User: What surface does this minibinder cover on its target, a peptidyl-prolyl cis-trans isomerase?

Target: MPNPIARFETSAGTFACELFLDRTPITASNVVDLIERGFYDGVHFHRVIRDFMLQFGCPHAKDAKSSRAGTGGPEPASTFTNLATGATMTRDAREGNIPDEFADETSNDVGALSMANTGAPNSGGSQFFINTAHNDFLDHWRDDLSDSRHPVFGKVIEGMDVVRKIEATKTDRNDAPVTPVKMIRATVQR

Starting binder: MSKELEEKVIEVVDENFVKPMKGELLDYEVEPSEVPNSWIVDFVTRTKDSDTGEIKIREWRAKVRLLDDGSFRLRSIILMGTLDEQ

Structure prediction before any mutation:
């Protein structure tokens, strides 16, 4: 099965990402499910830090001014299909989290998509970031797993100039874009 | 904690995060963590936006580890908050 291609139509332009179903099947399948449900549609980038990364995927950030942006995740106890195995997966009953998936050793390099989390084990859900710098200190596989839990699950394959445009946007005190950057529509081709 | 050890720990944060972000390290505090050969670093950076000239002051927490080969490694970075420029 080829890796899915996600297309992210934003208010700053469109970019496309390969999702690593072949390397991180649980994480990639989770993101495919959320895209297909329309979960990301209308959500804003809520944290943008030049020379570091862009963070996205919190459902509270449908309101561009939400003070809760960054605290949300998928619907608790919701299900999705692991596209590599056909198995039904159930998200955590409290926060909607998925298990940490550390089988792959792809680095948090420029253009890599990686799961955001709270620092606790198994705390990734819907939020992810796009690396705009080489952030190898986030790699879970370098040395041991206790300190970092950011598995790479995809990469930008088209529209890195759009990613750089988002990176360059003016941001407020809390690193949120002053002119909101909205995900108009996310789609995926399996 | 020895001054030499503290300097090695903060150097890792500066070289692998602060400088690549084009930032200036303003202040730091290094403490041992519960995990052996590990330190928690609370630090403050200053950056200047290349497009607008806006100054950002940010508070971070990092973890640093000493590996079996004797090298120090930066292992995590968390943004703790932002401050207004003084």
């Amino acid at each position: 099965m080829p890796n899915p291609i996600a297309r992210f139509e934003t208010s700053a332009g469109t970019f496309a990402c390969e999702l690593f179903l072949d390397r991180t099947p649980i994480t990639a399948s989770n993101v495919v499910d959320l895209i297909e449900r329309g979960f990301y549609d209308g959500v804003h980038f809520h944290r943008v830090i030049r020379d570091f990364m862009l963070q996205f995927g919190c459902p509270h950030a449908k309101d561009a001014k939400s003070s809760r942006a960054g605290t949300g995740g998928p619907e608790p106890a919701s299900t999705f299909t692991n596209l590599a195995t056909g198995a039904t997966m159930t998200r955590d009953a409290r926060e909607g989290n998925i298990p940490d998936e550390f089988a792959d050793e792809t680095s948090n390099d420029v253009g890599a998509l990686s799961m955001a989390n709270t620092g606790a084990p198994n705390s990734g859900g819907s939020q992810f970031f796009i690396n705009t710098a080489h952030n190898d200190f986030l790699d879970h596989w370098r040395d041991d797993l206790s300190d970092s839990r950011h598995p790479v699950f995809g990469k930008v394959i088209e529209g890195m100039d759009v990613v750089r445009k988002i990176e360059a946007t003016k941001t407020d005190r809390n690193d949120a874009p002053v002119t909101p950057v909205k995900m108009i529509r996310a789609t995926v081709q399996r | 904690m020895s001054k030499e050890l503290e300097e090695k720990v903060i150097e890792v944060v500066d070289e692998n995060f602060v400088k690549p972000m084009k930032g200036e390290l303003l202040d730091y505090e290094v403490e041992p963590s519960e995990v052996p050969n590990s330190w928690i670093v609370d630090f403050v950076t200053r950056t200047k936006d290349s497009d607008t000239g806006e100054i950002k002051i940010r508070e971070w927490r990092a973890k640093v580890r000493l590996l079996d080969d004797g090298s120090f490694r930066l292992r995590s970075i968390i943004l703790m908050g932002t401050l207004d420029e003084q």

Reply: It covers an aromatic patch, target F52 and F137, and charged residues including R47, R50, D143 and D175, mainly with its first helix and its strands. Every structure and effect on binding here is computed, not measured.

User: What does D49E do in the binder's second strand?

Reply: Predicted binding stays about the same, so the starting design remains the incumbent, the best design so far and the base for the next mutant. Glutamate keeps aspartate's salt bridge to target R50, suggesting that either length of acid fits. Elsewhere, binder R73 loses its salt bridge to target D143, and binder R75 its hydrogen bond to target R142's backbone.

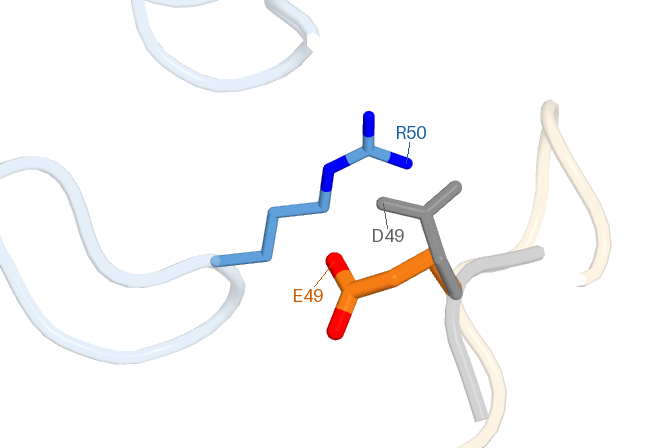
Binder D49E beside target R50, with the old side chain gray, the new one orange and the target blue. Dashes in these pictures mark polar contacts in a single prediction; the text follows the consensus of the predictions, so the two can differ.

User: And M21Y, in the first helix?

Reply: It is predicted to weaken binding and is dropped. Methionine only grazes target I49, R50 and D51. A rigid ring may fit poorly there, but the mutant has no reliable pose to show it.

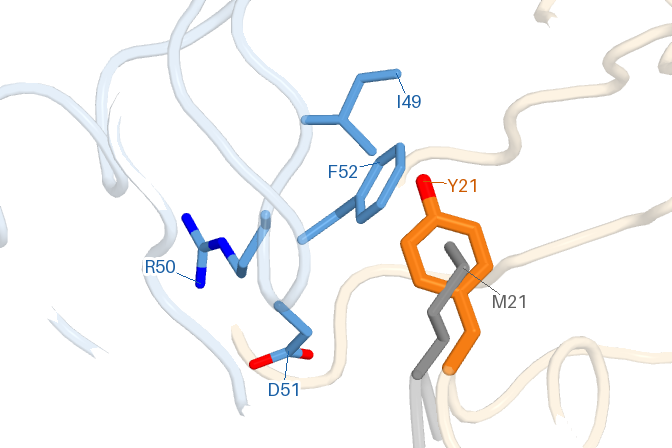
Binder M21Y near target I49, R50, D51 and F52.

User: What about F17I in that helix, with L74F in the fourth strand?

Reply: Weaker binding is predicted, so neither stays. In the incumbent, binder F17 rests against target F52 and F137, and binder L74 also meets F137. Reshaping this hydrophobic cluster may spoil its fit, though the mutant's placement is uncertain and neither mutation is isolated.

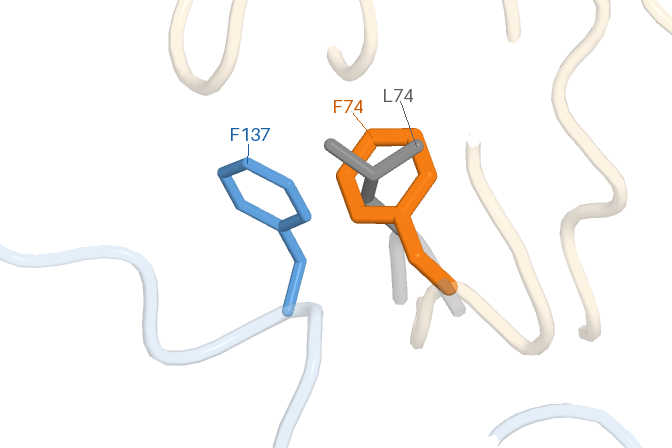
Binder L74F, overlaid on the earlier pose, beside target F137.

User: How does F17A fare with D51S in a binder loop?

Reply: The pair is predicted to weaken binding greatly and is discarded. Alanine removes the ring that meets target F52 and F137, while serine removes the charge paired with target R50. Either loss could matter, and no dependable pose emerges.

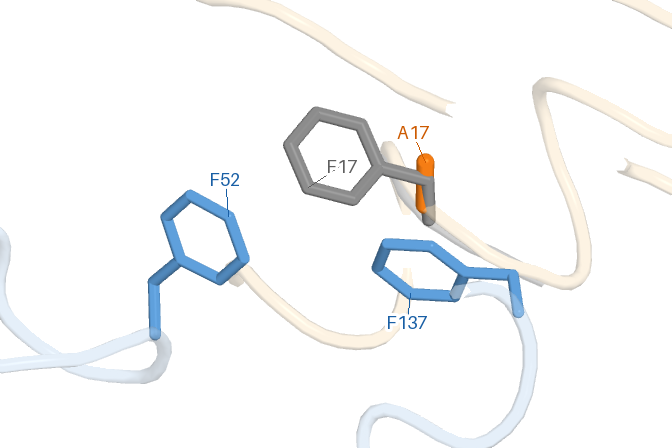
Binder F17A, overlaid on the earlier pose, with target F52 and F137.

User: Suppose binder D51Y comes with R58K in the third strand?

Reply: Predicted binding weakens sharply, and the incumbent stands. Binder D51 and R58 normally form salt bridges with target R50 and D175, respectively. Tyrosine lacks the charge and lysine reshapes it, which may disrupt those pairings, but the new contacts are unresolved.

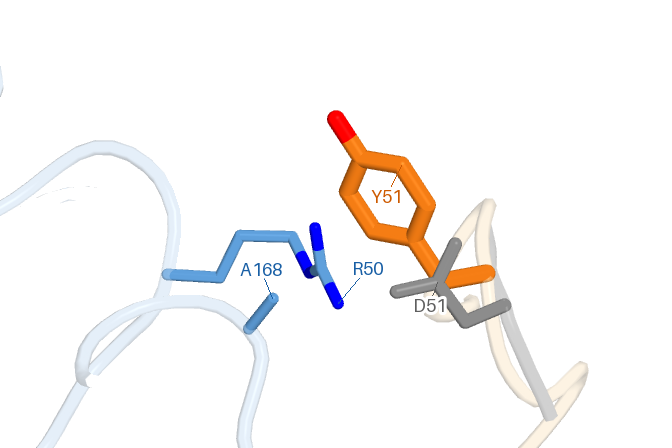
Binder D51Y, overlaid on the earlier pose, near target R50 and A168.

User: What happens with R65F, also in the third strand?

Reply: It leaves predicted binding essentially unchanged and is not kept. Arginine has no consistent partner here, whereas phenylalanine lies against target L145. That gain may be offset as binder K63 loses contact with target D147, and binder R75 with target R142.

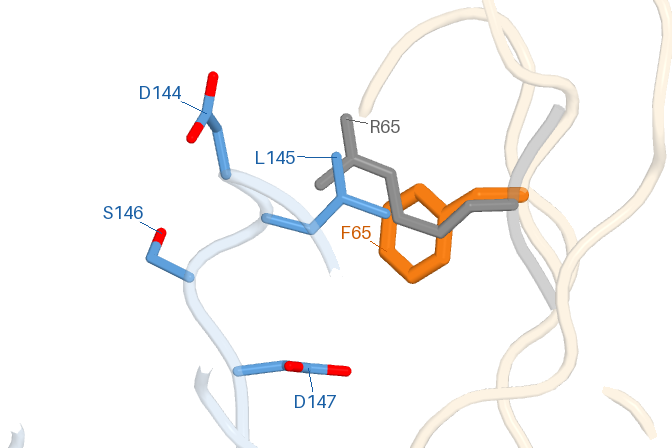
Binder R65F alongside target D144, L145, S146 and D147.

User: What comes of combining D49I with L74V?

Reply: Together they are predicted to weaken binding by a wide margin, and both are dropped. Binder D49 pairs with target R50, and isoleucine, unlike the glutamate seen earlier, has no charge to offer it. Valine is shorter than leucine and may fall short of target F137. Both a salt bridge and a hydrophobic contact are at risk, but the mutant cannot be placed reliably, and the two effects cannot be separated.

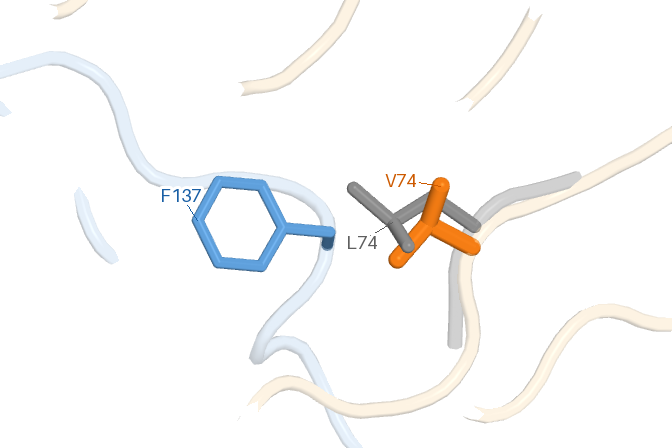
Binder L74V, overlaid on the earlier pose, next to target F137.

User: And R65Q together with R73W in the fourth strand?

Reply: This mutant is predicted to bind more weakly and is set aside. Binder R65 has no stable contact to lose, while tryptophan cannot reproduce binder R73's salt bridge to target D143. However, that bridge also disappears with D49E at little cost. Removing two positive charges near an acidic stretch of the target might matter, as might the added bulk, but without a trustworthy pose the cause stays open.

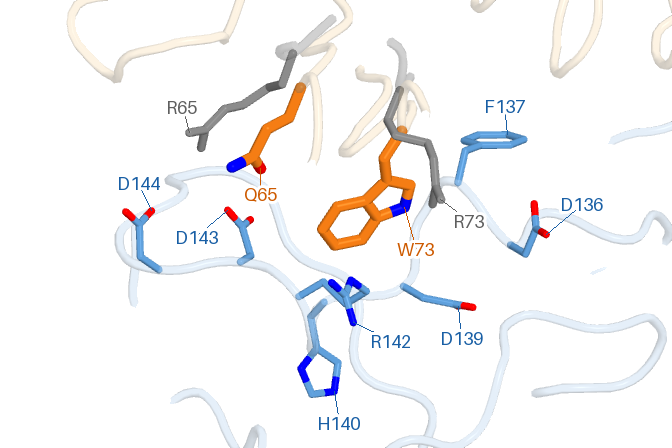
Binder R73W and R65Q with target D136, F137, D139, H140, R142, D143 and D144.

User: How does binder D51Y do when its partner is L67N, in the third strand?

Reply: The prediction is for weaker binding, so the starting design is still the incumbent. Tyrosine again removes an acid facing target R50, and asparagine replaces a leucine that leans on target D143. The mutant's own contacts are uncertain. The decline is smaller than for D51Y with R58K, which suggests that R58K is the more costly companion.

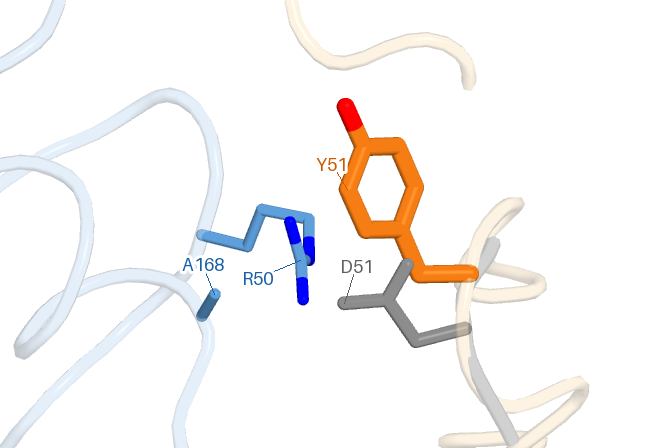
Binder D51Y close to target R50 and A168.

User: What about R58H on its own?

Reply: It makes no appreciable difference to predicted binding, and arginine stays. The salt bridge from binder R58 to target D175 gives way to a histidine that hydrogen bonds to the same aspartate and sits against it. A well-placed hydrogen bond with some packing can apparently stand in for the charge pair.

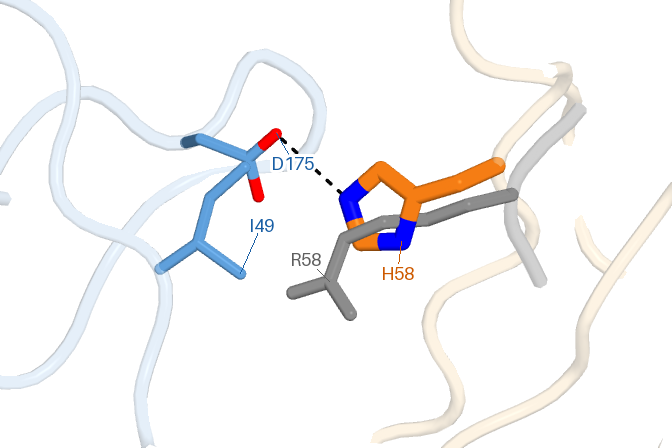
Binder R58H with target I49 and D175.

User: What is the effect of E54Q, in the third strand?

Reply: It is predicted to strengthen binding, and this mutant becomes the incumbent. Glutamate only brushes target K170 and T171, whereas glutamine settles against K170 and hydrogen bonds to the backbone of T171. An amide can donate a hydrogen bond where a carboxylate cannot, which may explain why it suits this loop despite the nearby lysine. Binder T52 also gains contact with target K170, while binder R73 loses its bridge to target D143.

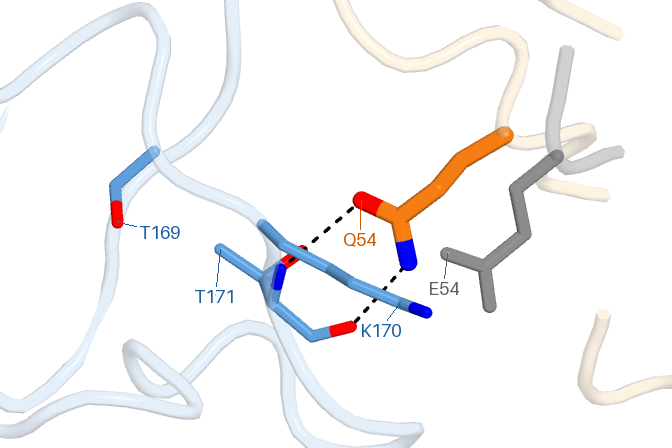
Binder E54Q beside target T169, K170 and T171.

User: With Q54 in place, what does R58K do alone?

Reply: Binding is predicted to weaken severely, so the mutation is rejected. In the incumbent, binder R58 lies against target I49 as well as pairing with target D175. Lysine keeps the positive charge, yet yields no credible pose. Since histidine is tolerated in the starting design, a flat group that both packs and donates hydrogen bonds may count for more here than charge alone.

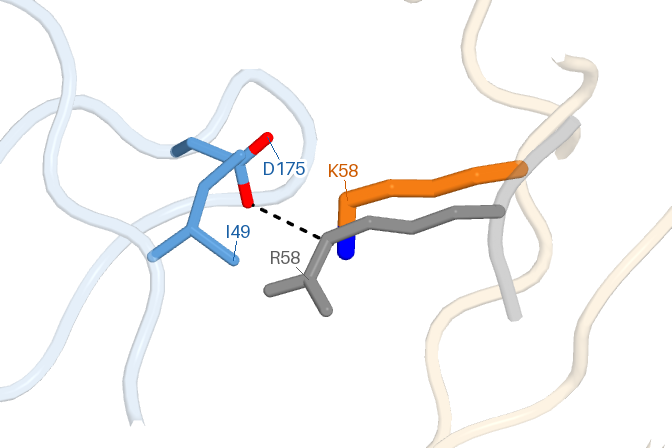
Binder R58K near target I49 and D175.

User: And D51K in the binder's loop?

Reply: Much weaker binding is predicted, and the incumbent keeps its aspartate. The mutation puts a positive charge where an acid pairs with target R50, plausibly turning attraction into repulsion, although the resulting geometry is unknown. Serine and tyrosine at this position come with other mutations, but this single change points to the position itself, and all three fit a need for the acid.

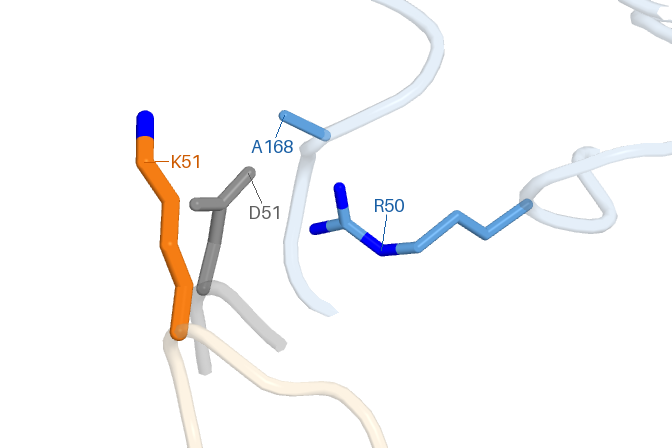
Binder D51K with target R50 and A168.

User: What about L67M with S76W, in the fourth strand?

Reply: This pair is predicted to weaken binding and is not carried forward. Binder L67 has no persistent target contact in the current incumbent, and binder S76 only skims target S148. Tryptophan may be too large for the space beside that target loop, but the pose is unreliable and the methionine could contribute too.

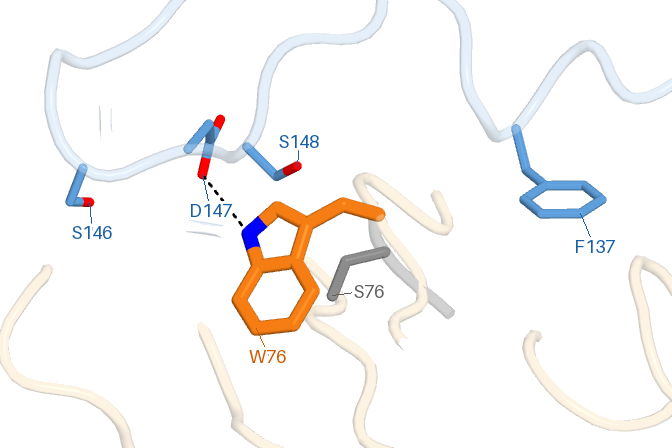
Binder S76W among target F137, S146, D147 and S148.

User: How does S76G fare?

Reply: Stronger binding is predicted, so G76 joins Q54 in a new incumbent. In place of serine's faint contact with target S148, glycine forms a backbone-to-backbone hydrogen bond with target F137. The backbone of binder I77 gains a hydrogen bond to target S148, and binder K63 gains one to the backbone of target L145. Removing the side chain probably lets the strand approach more closely, which also fits the result with tryptophan.

Some contacts are lost along the way: binder T52 with target K170, binder K56 with the backbone of target T171, and a salt bridge that binder R65 makes with target D144 in the previous incumbent.

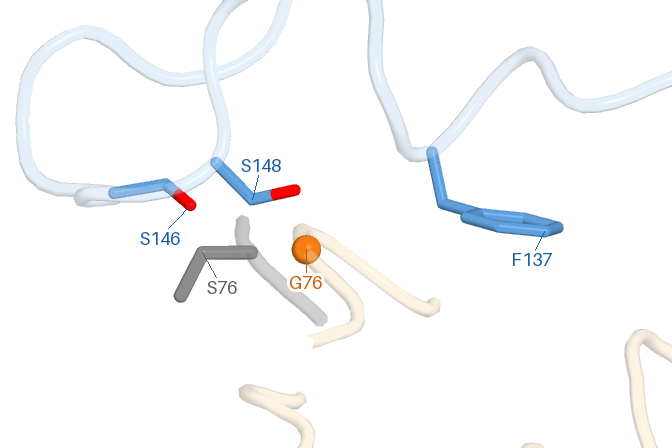
Binder S76G next to target F137, S146 and S148.

User: What happens with F17M and D84E, the latter near the binder's C-terminus?

Reply: They are predicted to weaken binding, and neither is kept. Methionine still meets target F52 and F137, though perhaps less snugly than a ring does. Binder D84's salt bridge to target R173 disappears, leaving glutamate only loosely near target T171, D172 and R173. Binder K63 also loses its hydrogen bond to target L145. New contacts from binder T52 to target K170 and from binder T82 to target D175 apparently do not compensate, and either mutation could be responsible.

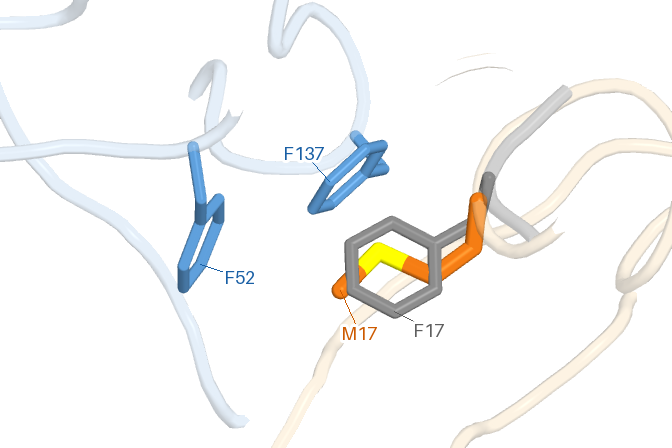
Binder F17M beside target F52 and F137.

User: And N16S in the first helix, with L79Y in the fourth strand?

Reply: This mutant is predicted to strengthen binding greatly and becomes the incumbent. Binder L79 rests on target R47. Tyrosine keeps that contact, extends to target I49 and hydrogen bonds to target D175, so its ring and hydroxyl seem well matched to this partly nonpolar, partly charged spot. Binder position 16 hardly touches target F137 as either asparagine or serine. The visible gains are at position 79, but neither mutation appears alone, so the credit belongs to the pair.

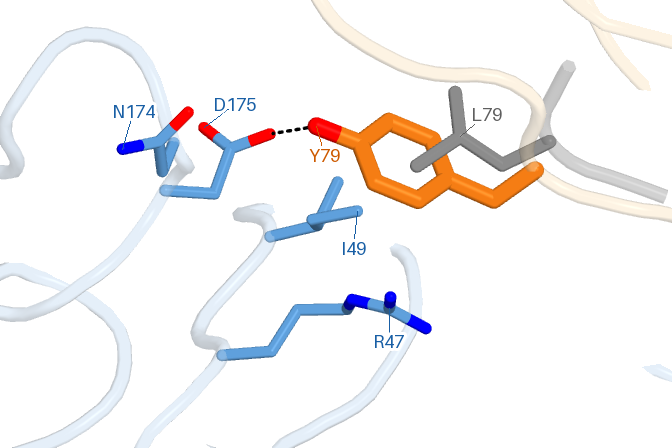
Binder L79Y with target R47, I49, N174 and D175.

User: Which design is best overall?

Reply: The one carrying N16S, E54Q, S76G and L79Y. It is predicted to bind far more strongly than the starting design, and its interface is modelled with confidence.

Final binder: MSKELEEKVIEVVDESFVKPMKGELLDYEVEPSEVPNSWIVDFVTRTKDSDTGQIKIREWRAKVRLLDDGSFRLRGIIYMGTLDEQ

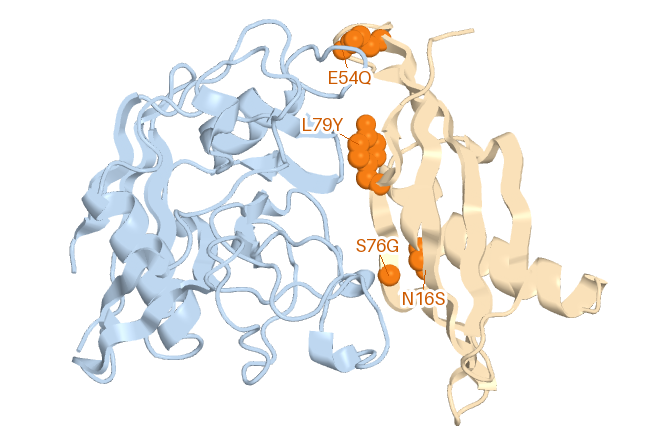
The whole final complex, with the target pale blue, the binder pale orange and the side chains that differ from the start as orange spheres.

User: What does this target want from a binder?

Reply: The predictions favor hydrophobic cover for target I49, F52 and F137, supplied by aromatic F17 and W60 and aliphatic L74 and I77 on the binder. Around that core they favor complementary charges: acids at binder positions 49 and 51 for target R50, and binder K56 and R58 for target D175. Glutamate at 49 and histidine at 58 appear tolerable. They also favor glutamine at binder position 54 to reach the backbone of target T171, glycine at 76 for backbone pairing with target F137, and, in company with S16, tyrosine at 79 to span target R47, I49 and D175.

They argue against lysine at binder position 51 or 58 and tyrosine at 21. With less certainty, because the mutations come in pairs, they also disfavor replacing binder F17 or L74, removing the acid at 49, or putting a bulky side chain at 76.